Mutating a minibinder against a PemK/MazF family toxin

The target was a PemK/MazF family toxin from a type II toxin-antitoxin system of Micrococcales, possibly one domain of the full protein. Its binding site comprised the acidic C-terminal tail and a nearby stretch from the middle of the chain.

Target sequence: MDGYPGDYDGDPPLEWAPTPREPTPSPGEIVWARVPYEEDHTQGKDRPVLLIGRDGPWLLALQLTSVDHDLDEAQEASVGRYWIDIGSGGWDHRGRRSEVRVNRVVRVDPAAVRRDGAVLDEQLFVAVAEAVRAVARGREYDDDPV

Starting binder, 64 residues: SKAEKAERRYRNYLAYLRAQGVELTPLEEEVLREIAERGKMSPEFLRESVLEKAGEEEARRAAQ

Predicted complex (target, then binder):
């Protein structure tokens, strides 16, 4: 990921405005993108990500995973990773439940995403947005809104 | 269940604070349970949140 400008700092925009049938990916969609490792931005992994907004030419996104972190809460918290459950949907071909990381906003090049047309339900997006705000402000959030 | 998740979360939070050398009063433990029941919180904010909410409750009781 040479040329990655870094993760987004501060209060991100949190908009639900999916346009899965339009050429430009938009907030509310779940797309596939290369997500840099937090500790080494020259390396990364392809992951589904939830688009939440824009910062200039970049899309802002939150990574998803199918790994259940509820059983390892203390360990994840000790390394600064906070998650919210969003259930399953069209973004996971195996039908697995997914979690969204709510305390790391990554930048994604709109030209480099791969789209399947998956859209996060608006009510779940609102829950994710509230979790992002809550973590940033040291407040509790509902980690299993589904 | 939500109740089982909340109890597990409370125990994890309590263990985290104790590992950092924090001892809680009975009121502070009740506040920590309420935090765990409302949802997940980043552990780095636990101590401050517990002390703040417990202090507010003590002030409220003293004003009655």
């Amino acid at each position: 990921m040479d040329g990655y400008p870094g993760d987004y700092d501060g209060d991100p925009p949190l908009e639900w405005a999916p346009t899965p049938r339009e050429p430009t990916p938009s907030p509310g969609e779940i797309v596939w993108a290369r997500v840099p490792y937090e500790e080494d931005h020259t390396q990364g992994k392809d992951r589904p990500v939830l688009l939440i907004g824009r910062d200039g030419p970049w899309l802002l996104a939150l990574q998803l995973t199918s790994v259940d972190h509820d059983l390892d809460e203390a360990q994840e918290a000790s390394v600064g990773r906070y998650w919210i459950d969003i259930g399953s949907g069209g973004w996971d071909h195996r039908g697995r439940r997914s979690e969204v990381r709510v305390n790391r906003v990554v930048r994604v090049d709109p030209a480099a995403v791969r789209r399947d047309g998956a859209v996060l339900d608006e009510q779940l997006f609102v829950a994710v947005a509230e979790a992002v705000r809550a973590v940033a402000r040291g407040r509790e959030y509902d980690d299993d809104p589904v | 269940s939500k109740a089982e998740k909340a109890e597990r979360r409370y125990r994890n939070y309590l263990a985290y604070l104790r590992a950092q050398g924090v001892e809680l009063t009975p009121l502070e433990e009740e506040v920590l349970r309420e935090i765990a029941e409302r949802g997940k919180m980043s552990p780095e904010f636990l101590r401050e949140s517990v002390l703040e909410k417990a202090g507010e409750e003590e002030a409220r009781r003293a004003a009655q």

The starting binder met the target through helix 1, the end of helix 2, the following loop and helix 3. Each trial was made from, and compared with, the best design so far, called the incumbent. All structures and changes in binding described here were computed, and none was measured.

1. S42->L + P43->D lowered computed binding. In the starting binder, loop residue S42 lay against target Y82, and P43, at the start of helix 3, against target A77 and Y82. The variant could not be placed reliably. Exchanging a rigid, nonpolar ring for a carboxylate may have suited this patch poorly, although the bulkier leucine could also have contributed.

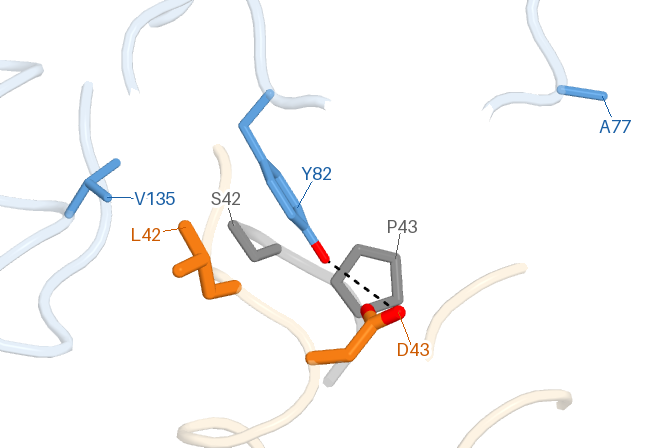
Binder mutations S42->L + P43->D near target A77, Y82 and V135, with old side chains gray, new ones orange and target residues blue. These views use one predicted model apiece and draw its polar contacts as dashes; only those that persist from model to model count as bonds in the text.

2. With R9->K + I35->M, predicted affinity decreased. Binder R9 in helix 1 had formed salt bridges with target E73 and D143, while I35 in helix 2 only grazed target E140. Lysine kept the charge but lacked the broad guanidinium group that can span two acids, a possible reason why no dependable binding mode emerged.

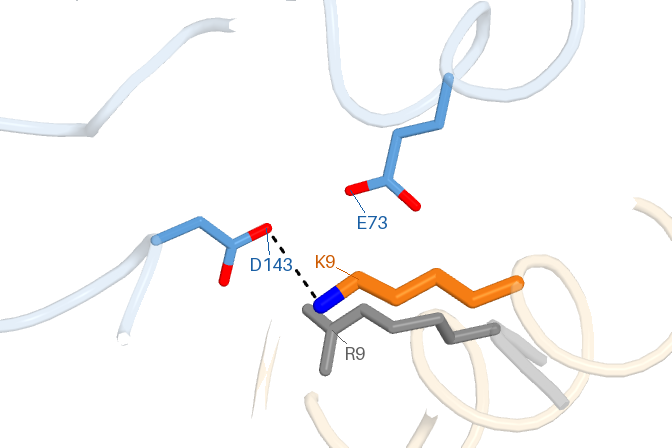
Binder R9->K beside target E73 and D143.

3. K5->I + G39->N + K40->R + S49->A was predicted to bind more weakly. Binder K5 in helix 1 had paired with target D70 and D144, which isoleucine cannot do. Loop residue K40 had bridged to target E73 and D143 and shared a backbone hydrogen bond with Y141; G39 and S49 made only marginal contact. The variant's position was uncertain, leaving the lost charge as one plausible cause.

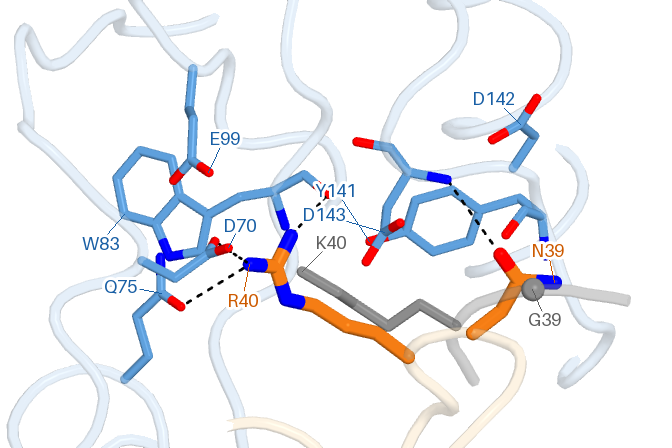
Binder G39->N + K40->R among target residues including Q75, Y141, D142 and D143.

4. The modelled interface deteriorated with K2->M + K5->L + R9->I + R38->E. Three basic residues of binder helix 1 became hydrophobic, two of them former salt-bridge partners of the target. R38 in helix 2, previously paired with target E140, took on a like charge. No credible complex formed, consistent with removing so much positive charge opposite an acidic surface.

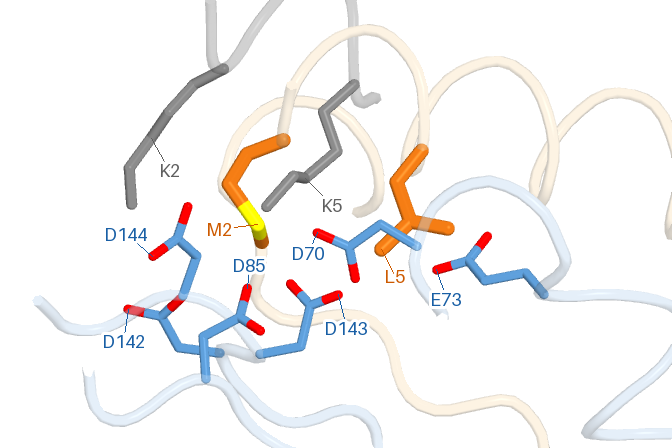
Binder K2->M + K5->L, laid onto the earlier design's pose, near target D70, D142 and D144.

5. Computed binding went down with R38->T + G39->Y + K40->A. The two shortened binder side chains could no longer form the salt bridges to target E140, E73 and D143, and a large ring replaced the glycine that had skimmed target E140 and Y141. Lost charge or a crowded turn might explain why the variant found no well-defined position.

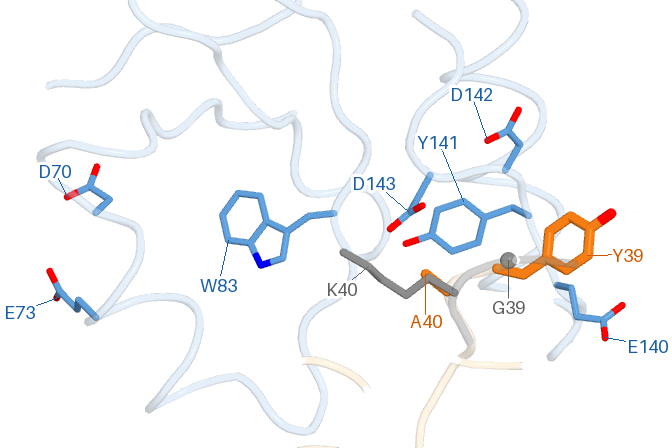
Binder G39->Y + K40->A near target E73, E140, Y141 and D143.

6. K40->H + S42->P increased predicted affinity. Binder H40 gave up the lysine's salt bridges, but still lay against target E73, Y141 and D143, kept the backbone hydrogen bond to Y141 and added contact with Y82. P42 retained target Y82 and also reached V135. The two rings probably fitted this partly nonpolar surface better, and proline may have stiffened the loop. Both mutations were carried forward.

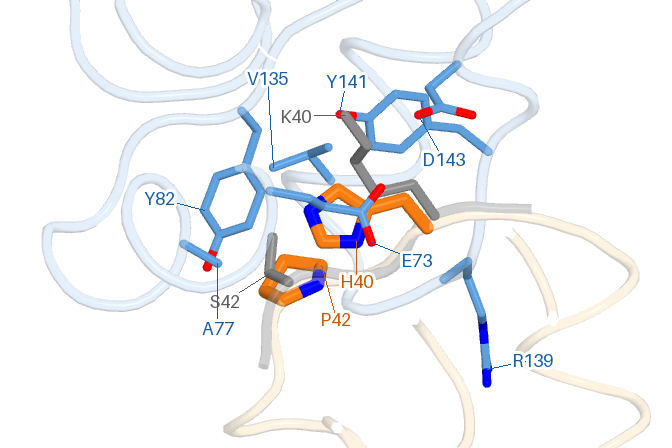
Binder K40->H + S42->P with target E73, Y82, V135, Y141 and D143.

7. N12->A + R38->K + H40->R + K53->R produced a large rise in computed binding. The binder settled differently, with R40 hydrogen bonding to target S78 and the backbones of Q75 and S78, resting against E76, and keeping its backbone bond to Y141. R53 in helix 3 preserved the salt bridge to target E140, whereas K38 touched that residue without one. A12 in helix 1 traded the asparagine's contact with target A74 for light contact with E76 and A77. Binder R9 lost its bridge to E73, and K2 its hydrogen bond to the D144 backbone. The new hydrogen bonds may have outweighed these losses, and the variant became the incumbent.

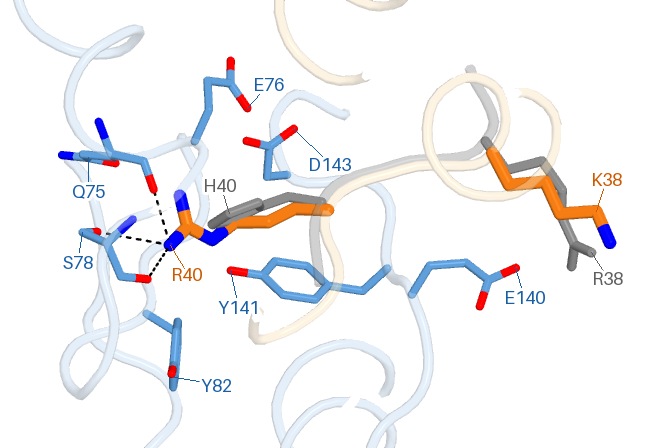
Binder R38->K + H40->R with target Q75, E76, S78, E140 and Y141.

8. With Y13->N + K38->R + R40->H, the modelled interface improved. The binder moved again: R38 regained its salt bridge to target E140, and H40 lay against target R81, Y141 and D143, bonding to the backbones of R81 and Y141. N13 in helix 1 lost the tyrosine's faint contact with target E76. Binder I35, P42 and P43 gained contact with target E140, Y141 and R81 respectively, while P42 left V135, P43 left Y82 and K5 lost its bridge to D143. This variant became the incumbent. Because two mutations were reversions, its advantage over trial 6 rested on A12, N13 and R53 as a group.

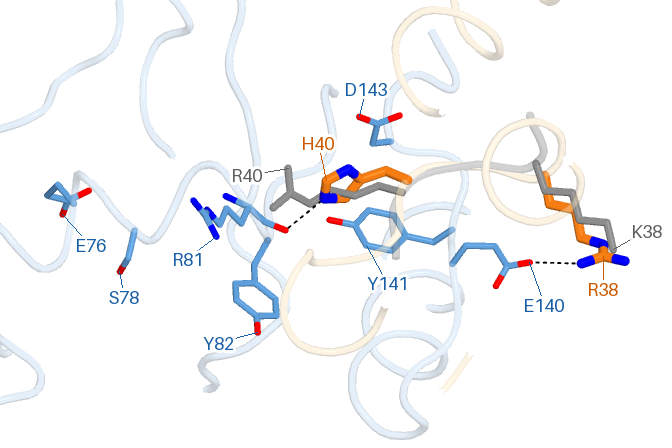
Binder K38->R + R40->H with target R81, Y82, E140, Y141 and D143.

9. Predicted affinity decreased sharply with S49->F + R53->E. In binder helix 3, S49 had hydrogen bonded to the backbone of target G138, and R53 had paired with target E140. Phenylalanine has no hydroxyl for the former, and glutamate would be expected to repel the latter. The resulting complex was too uncertain to show which mattered more.

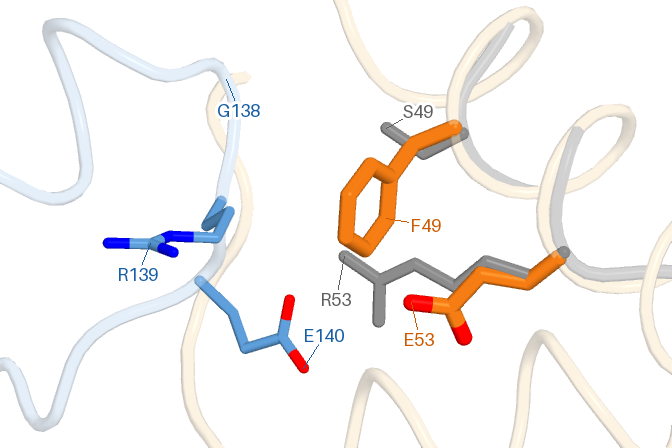
Binder S49->F + R53->E, laid onto the earlier design's pose, beside target G138, R139 and E140.

10. G39->S + P43->Q + E44->S + R53->Y was predicted to bind far more weakly. Besides replacing the loop glycine, it altered three contacts of binder helix 3: P43 against target R81, the hydrogen bond from E44 to target Y82, and the R53 bridge to target E140. Serine may have been too short to reach Y82, and tyrosine lacked the charge. No reliable placement was obtained.

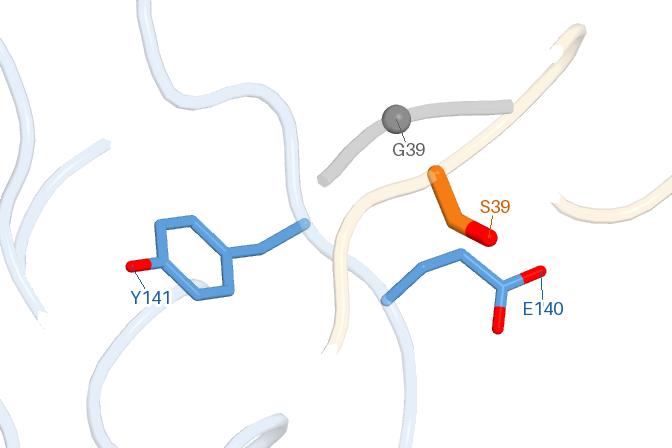
Binder G39->S, laid onto the earlier design's pose, near target E140 and Y141.

11. Y16->F + I35->A + H40->R + R47->Y caused a steep fall in computed binding. Binder Y16 had only brushed target R81 and R47 had no lasting contact, whereas I35 had rested on target E140 and H40 had bonded to the R81 backbone. The variant's binding mode was unresolved. R40 had been part of the gain in trial 7, so any penalty from arginine probably depended on the surrounding residues.

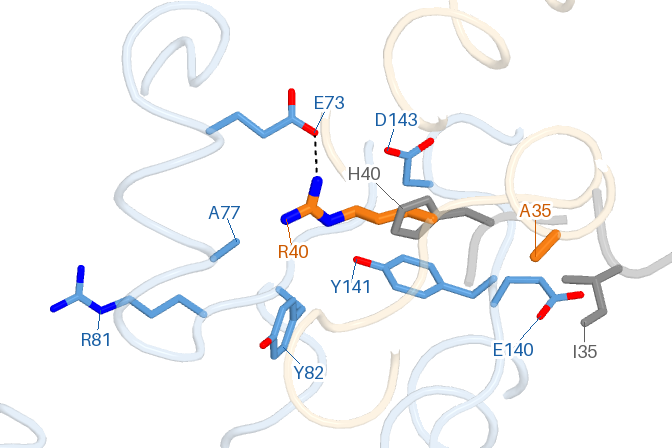
Binder I35->A + H40->R near target R81, Y82, E140, Y141 and D143.

12. The modelled interface deteriorated markedly with R9->V + I35->T + H40->S + M41->L. Valine could not maintain the salt bridge from binder position 9 to target D143, and serine offered much less surface than H40 to target R81 and Y141. Binder I35 and loop residue M41 had both lain against target E140, with M41 also covering R139. Disturbing these together probably explained the lack of a credible complex.

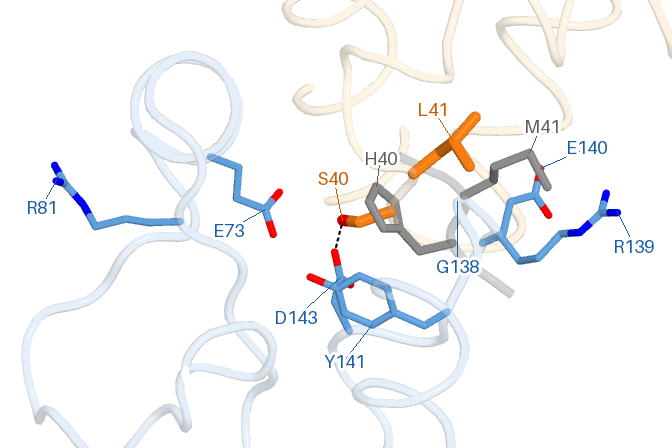
Binder H40->S + M41->L near target R81, R139, E140, Y141 and D143.

13. Y16->H + H40->W + F45->L decreased predicted affinity. Binder W40 kept the backbone bond to target Y141 and met Y82, but lost both the packing and the hydrogen bond with R81. L45 in helix 3 retained target G138 without the phenylalanine's contact to V135, and H16 made no persistent contact. Binder P42 and P43 also parted from target Y141 and R81. New contacts from binder K5 to target D144 and from R9 to D142 apparently did not offset the looser central fit.

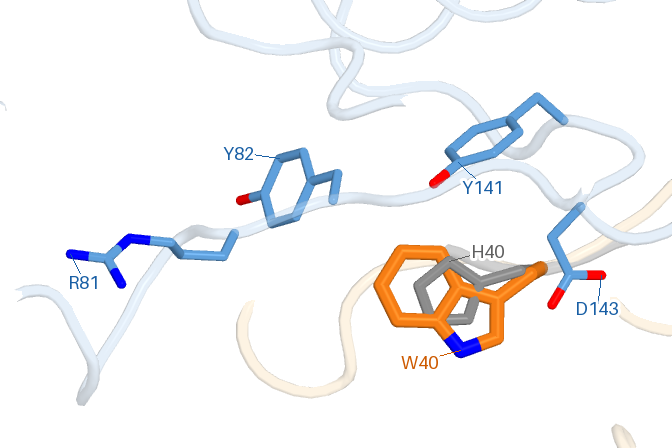
Binder H40->W with target R81, Y82, Y141 and D143.

14. Computed binding went down steeply with G39->S + P43->N + E44->V. Binder P43 had supplied a ring against target R81, and valine could not replace the hydrogen bond from E44 to target Y82. As in trial 10, changing these three positions left the binder without a dependable placement. Loss of the glycine and proline may have altered the shape of the loop and its entry into helix 3.

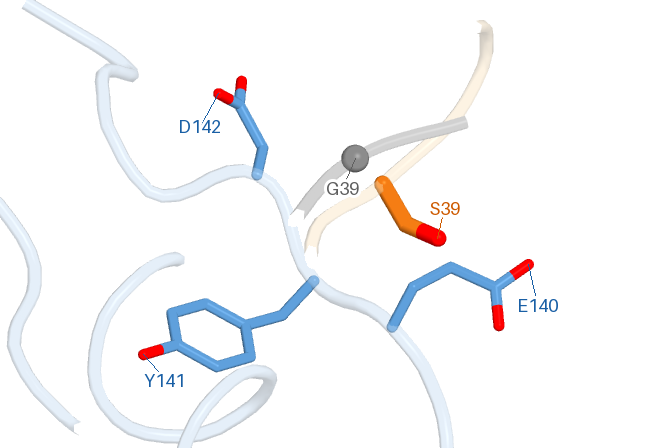
Binder G39->S, laid onto the earlier design's pose, near target E140, Y141 and D142.

15. With I35->A + P43->K, the binder was predicted to bind much more weakly. Binder A35 only skimmed target E140, where isoleucine had made firm contact, and K43 held no consistent contact in place of the proline's with target R81. Both packing points were thus eroded, and a lysine near that arginine may also have been electrostatically unfavorable.

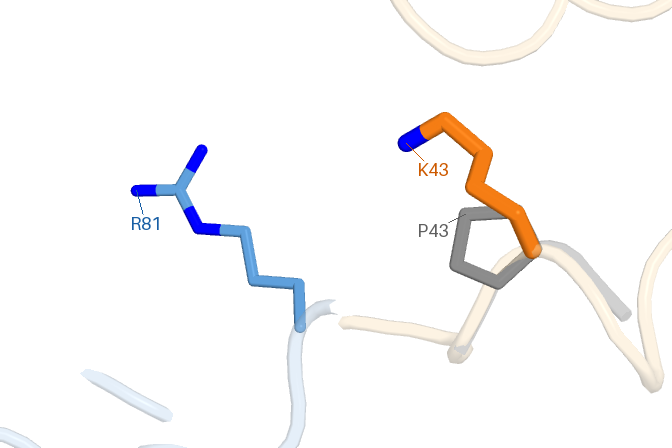
Binder P43->K near target R81.

16. I35->A + R38->K + P42->S greatly reduced predicted affinity. Binder I35 and R38 had both engaged target E140, and P42 had lain against target Y82 and Y141. The variant could not be positioned with confidence. K38 and S42 had each occurred in earlier incumbents, so the loss may have come from their combination with the shortened side chain at position 35.

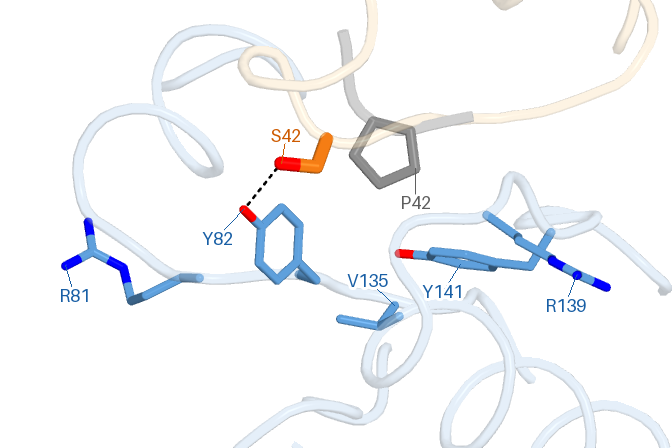
Binder P42->S near target R81, Y82, V135 and Y141.

17. K5->R + P43->L + E44->R + R53->T made the modelled interface deteriorate severely. In a changed orientation, binder R5 bridged to target D70 and D85 as well as D144, L43 met target A77 and bonded through its backbone to Y82, and P42 traded Y141 for V135. However, R44 lost the glutamate's hydrogen bond to Y82, and T53 lost the bridge to E140. Binder I35 also left E140, and H40 no longer bonded to the R81 backbone. Extra salt bridges at the edge apparently could not compensate for losses at the centre.

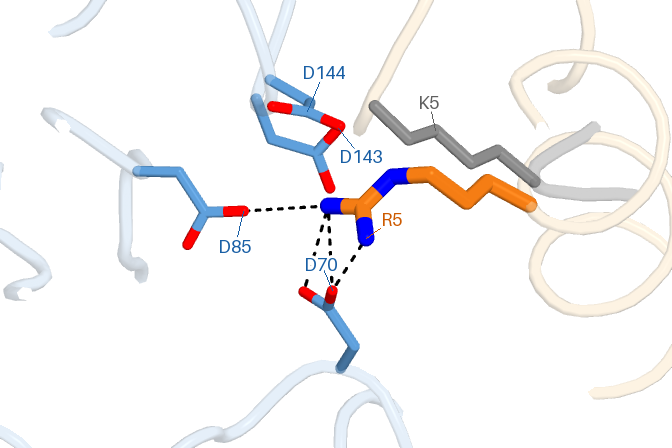
Binder K5->R with target D70, D85, D143 and D144, the old binder laid onto the new pose.

18. Predicted affinity decreased substantially with K5->A + Y16->I + I35->F + R53->V. The mutations removed the binder charges that had paired with target D144 and E140, introduced a bulkier residue at position 35 beside E140, and replaced a tyrosine that had grazed target R81. No well-defined complex resulted, plausibly because the acidic tail had lost two partners.

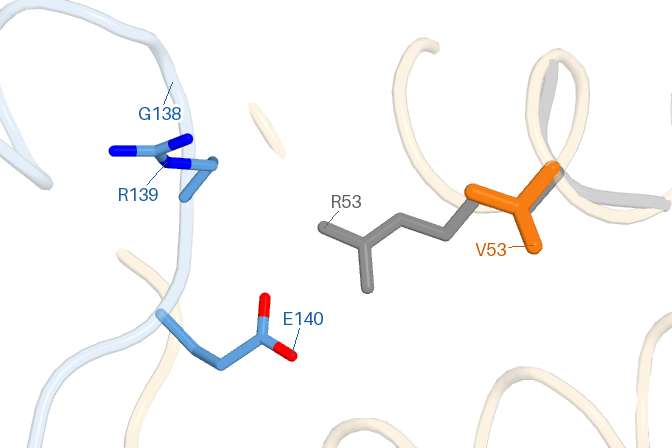
Binder R53->V, laid onto the earlier design's pose, beside target G138, R139 and E140.

19. K5->E + I35->V + P43->K brought a large drop in computed binding. Binder position 5 now carried the same charge as its former partner, target D144. Valine shortened the side chain that had rested on target E140, and lysine again replaced the proline facing target R81. The placement was unreliable, so repulsion and poorer packing both remained possible explanations.

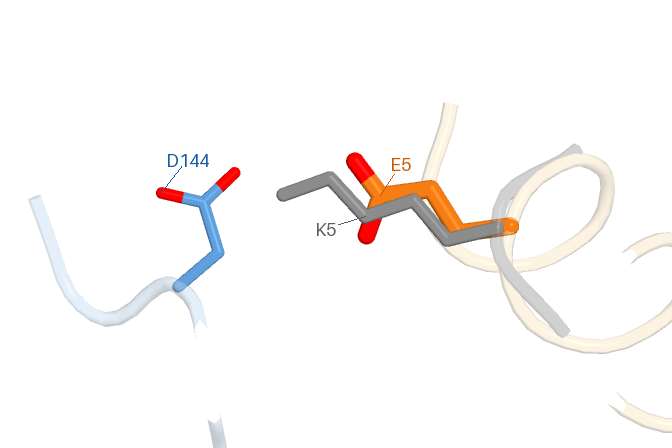
Binder K5->E, laid onto the earlier design's pose, near target D144.

The best design was that of trial 8, which had a confidently modelled interface and was predicted to bind far more tightly than the starting binder. It differed from the start by N12->A + Y13->N + K40->H + S42->P + K53->R.

Final binder: SKAEKAERRYRANLAYLRAQGVELTPLEEEVLREIAERGHMPPEFLRESVLERAGEEEARRAAQ

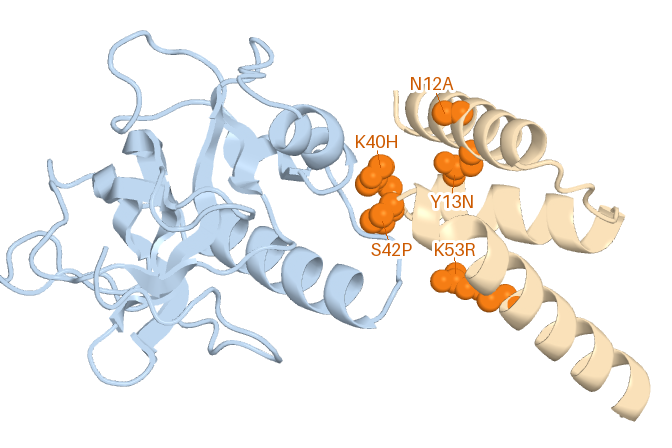
The whole final complex, with the target pale blue, the binder pale orange and side chains that differ from the start as orange spheres.

Because every trial combined mutations, preferences at single positions remained inferences. The predictions favored positive charge opposite the target's acidic tail: binder K5 for D144, R9 for D143, and R38 and R53 for E140, with I35 and M41 supplying nonpolar packing around E140.

At the centre, they favored a binder loop that bonded backbone to backbone with target Y141 and presented compact rings: H40 against target R81, Y141 and D143, P42 against Y82 and Y141, and P43 against R81. Arginine also served at position 40, but in only one of three backgrounds. In helix 3, the favored residues were hydrogen-bonding E44 for target Y82, aromatic F45 for V135 and G138, and small, polar S49 for the G138 backbone.

The predictions argued against neutral or acidic residues at binder positions 5, 9, 38 and 53, and against very small residues or tryptophan at position 40. Replacing I35, G39, P43 or E44 also appeared best avoided, since every variant that did so was predicted to bind more weakly.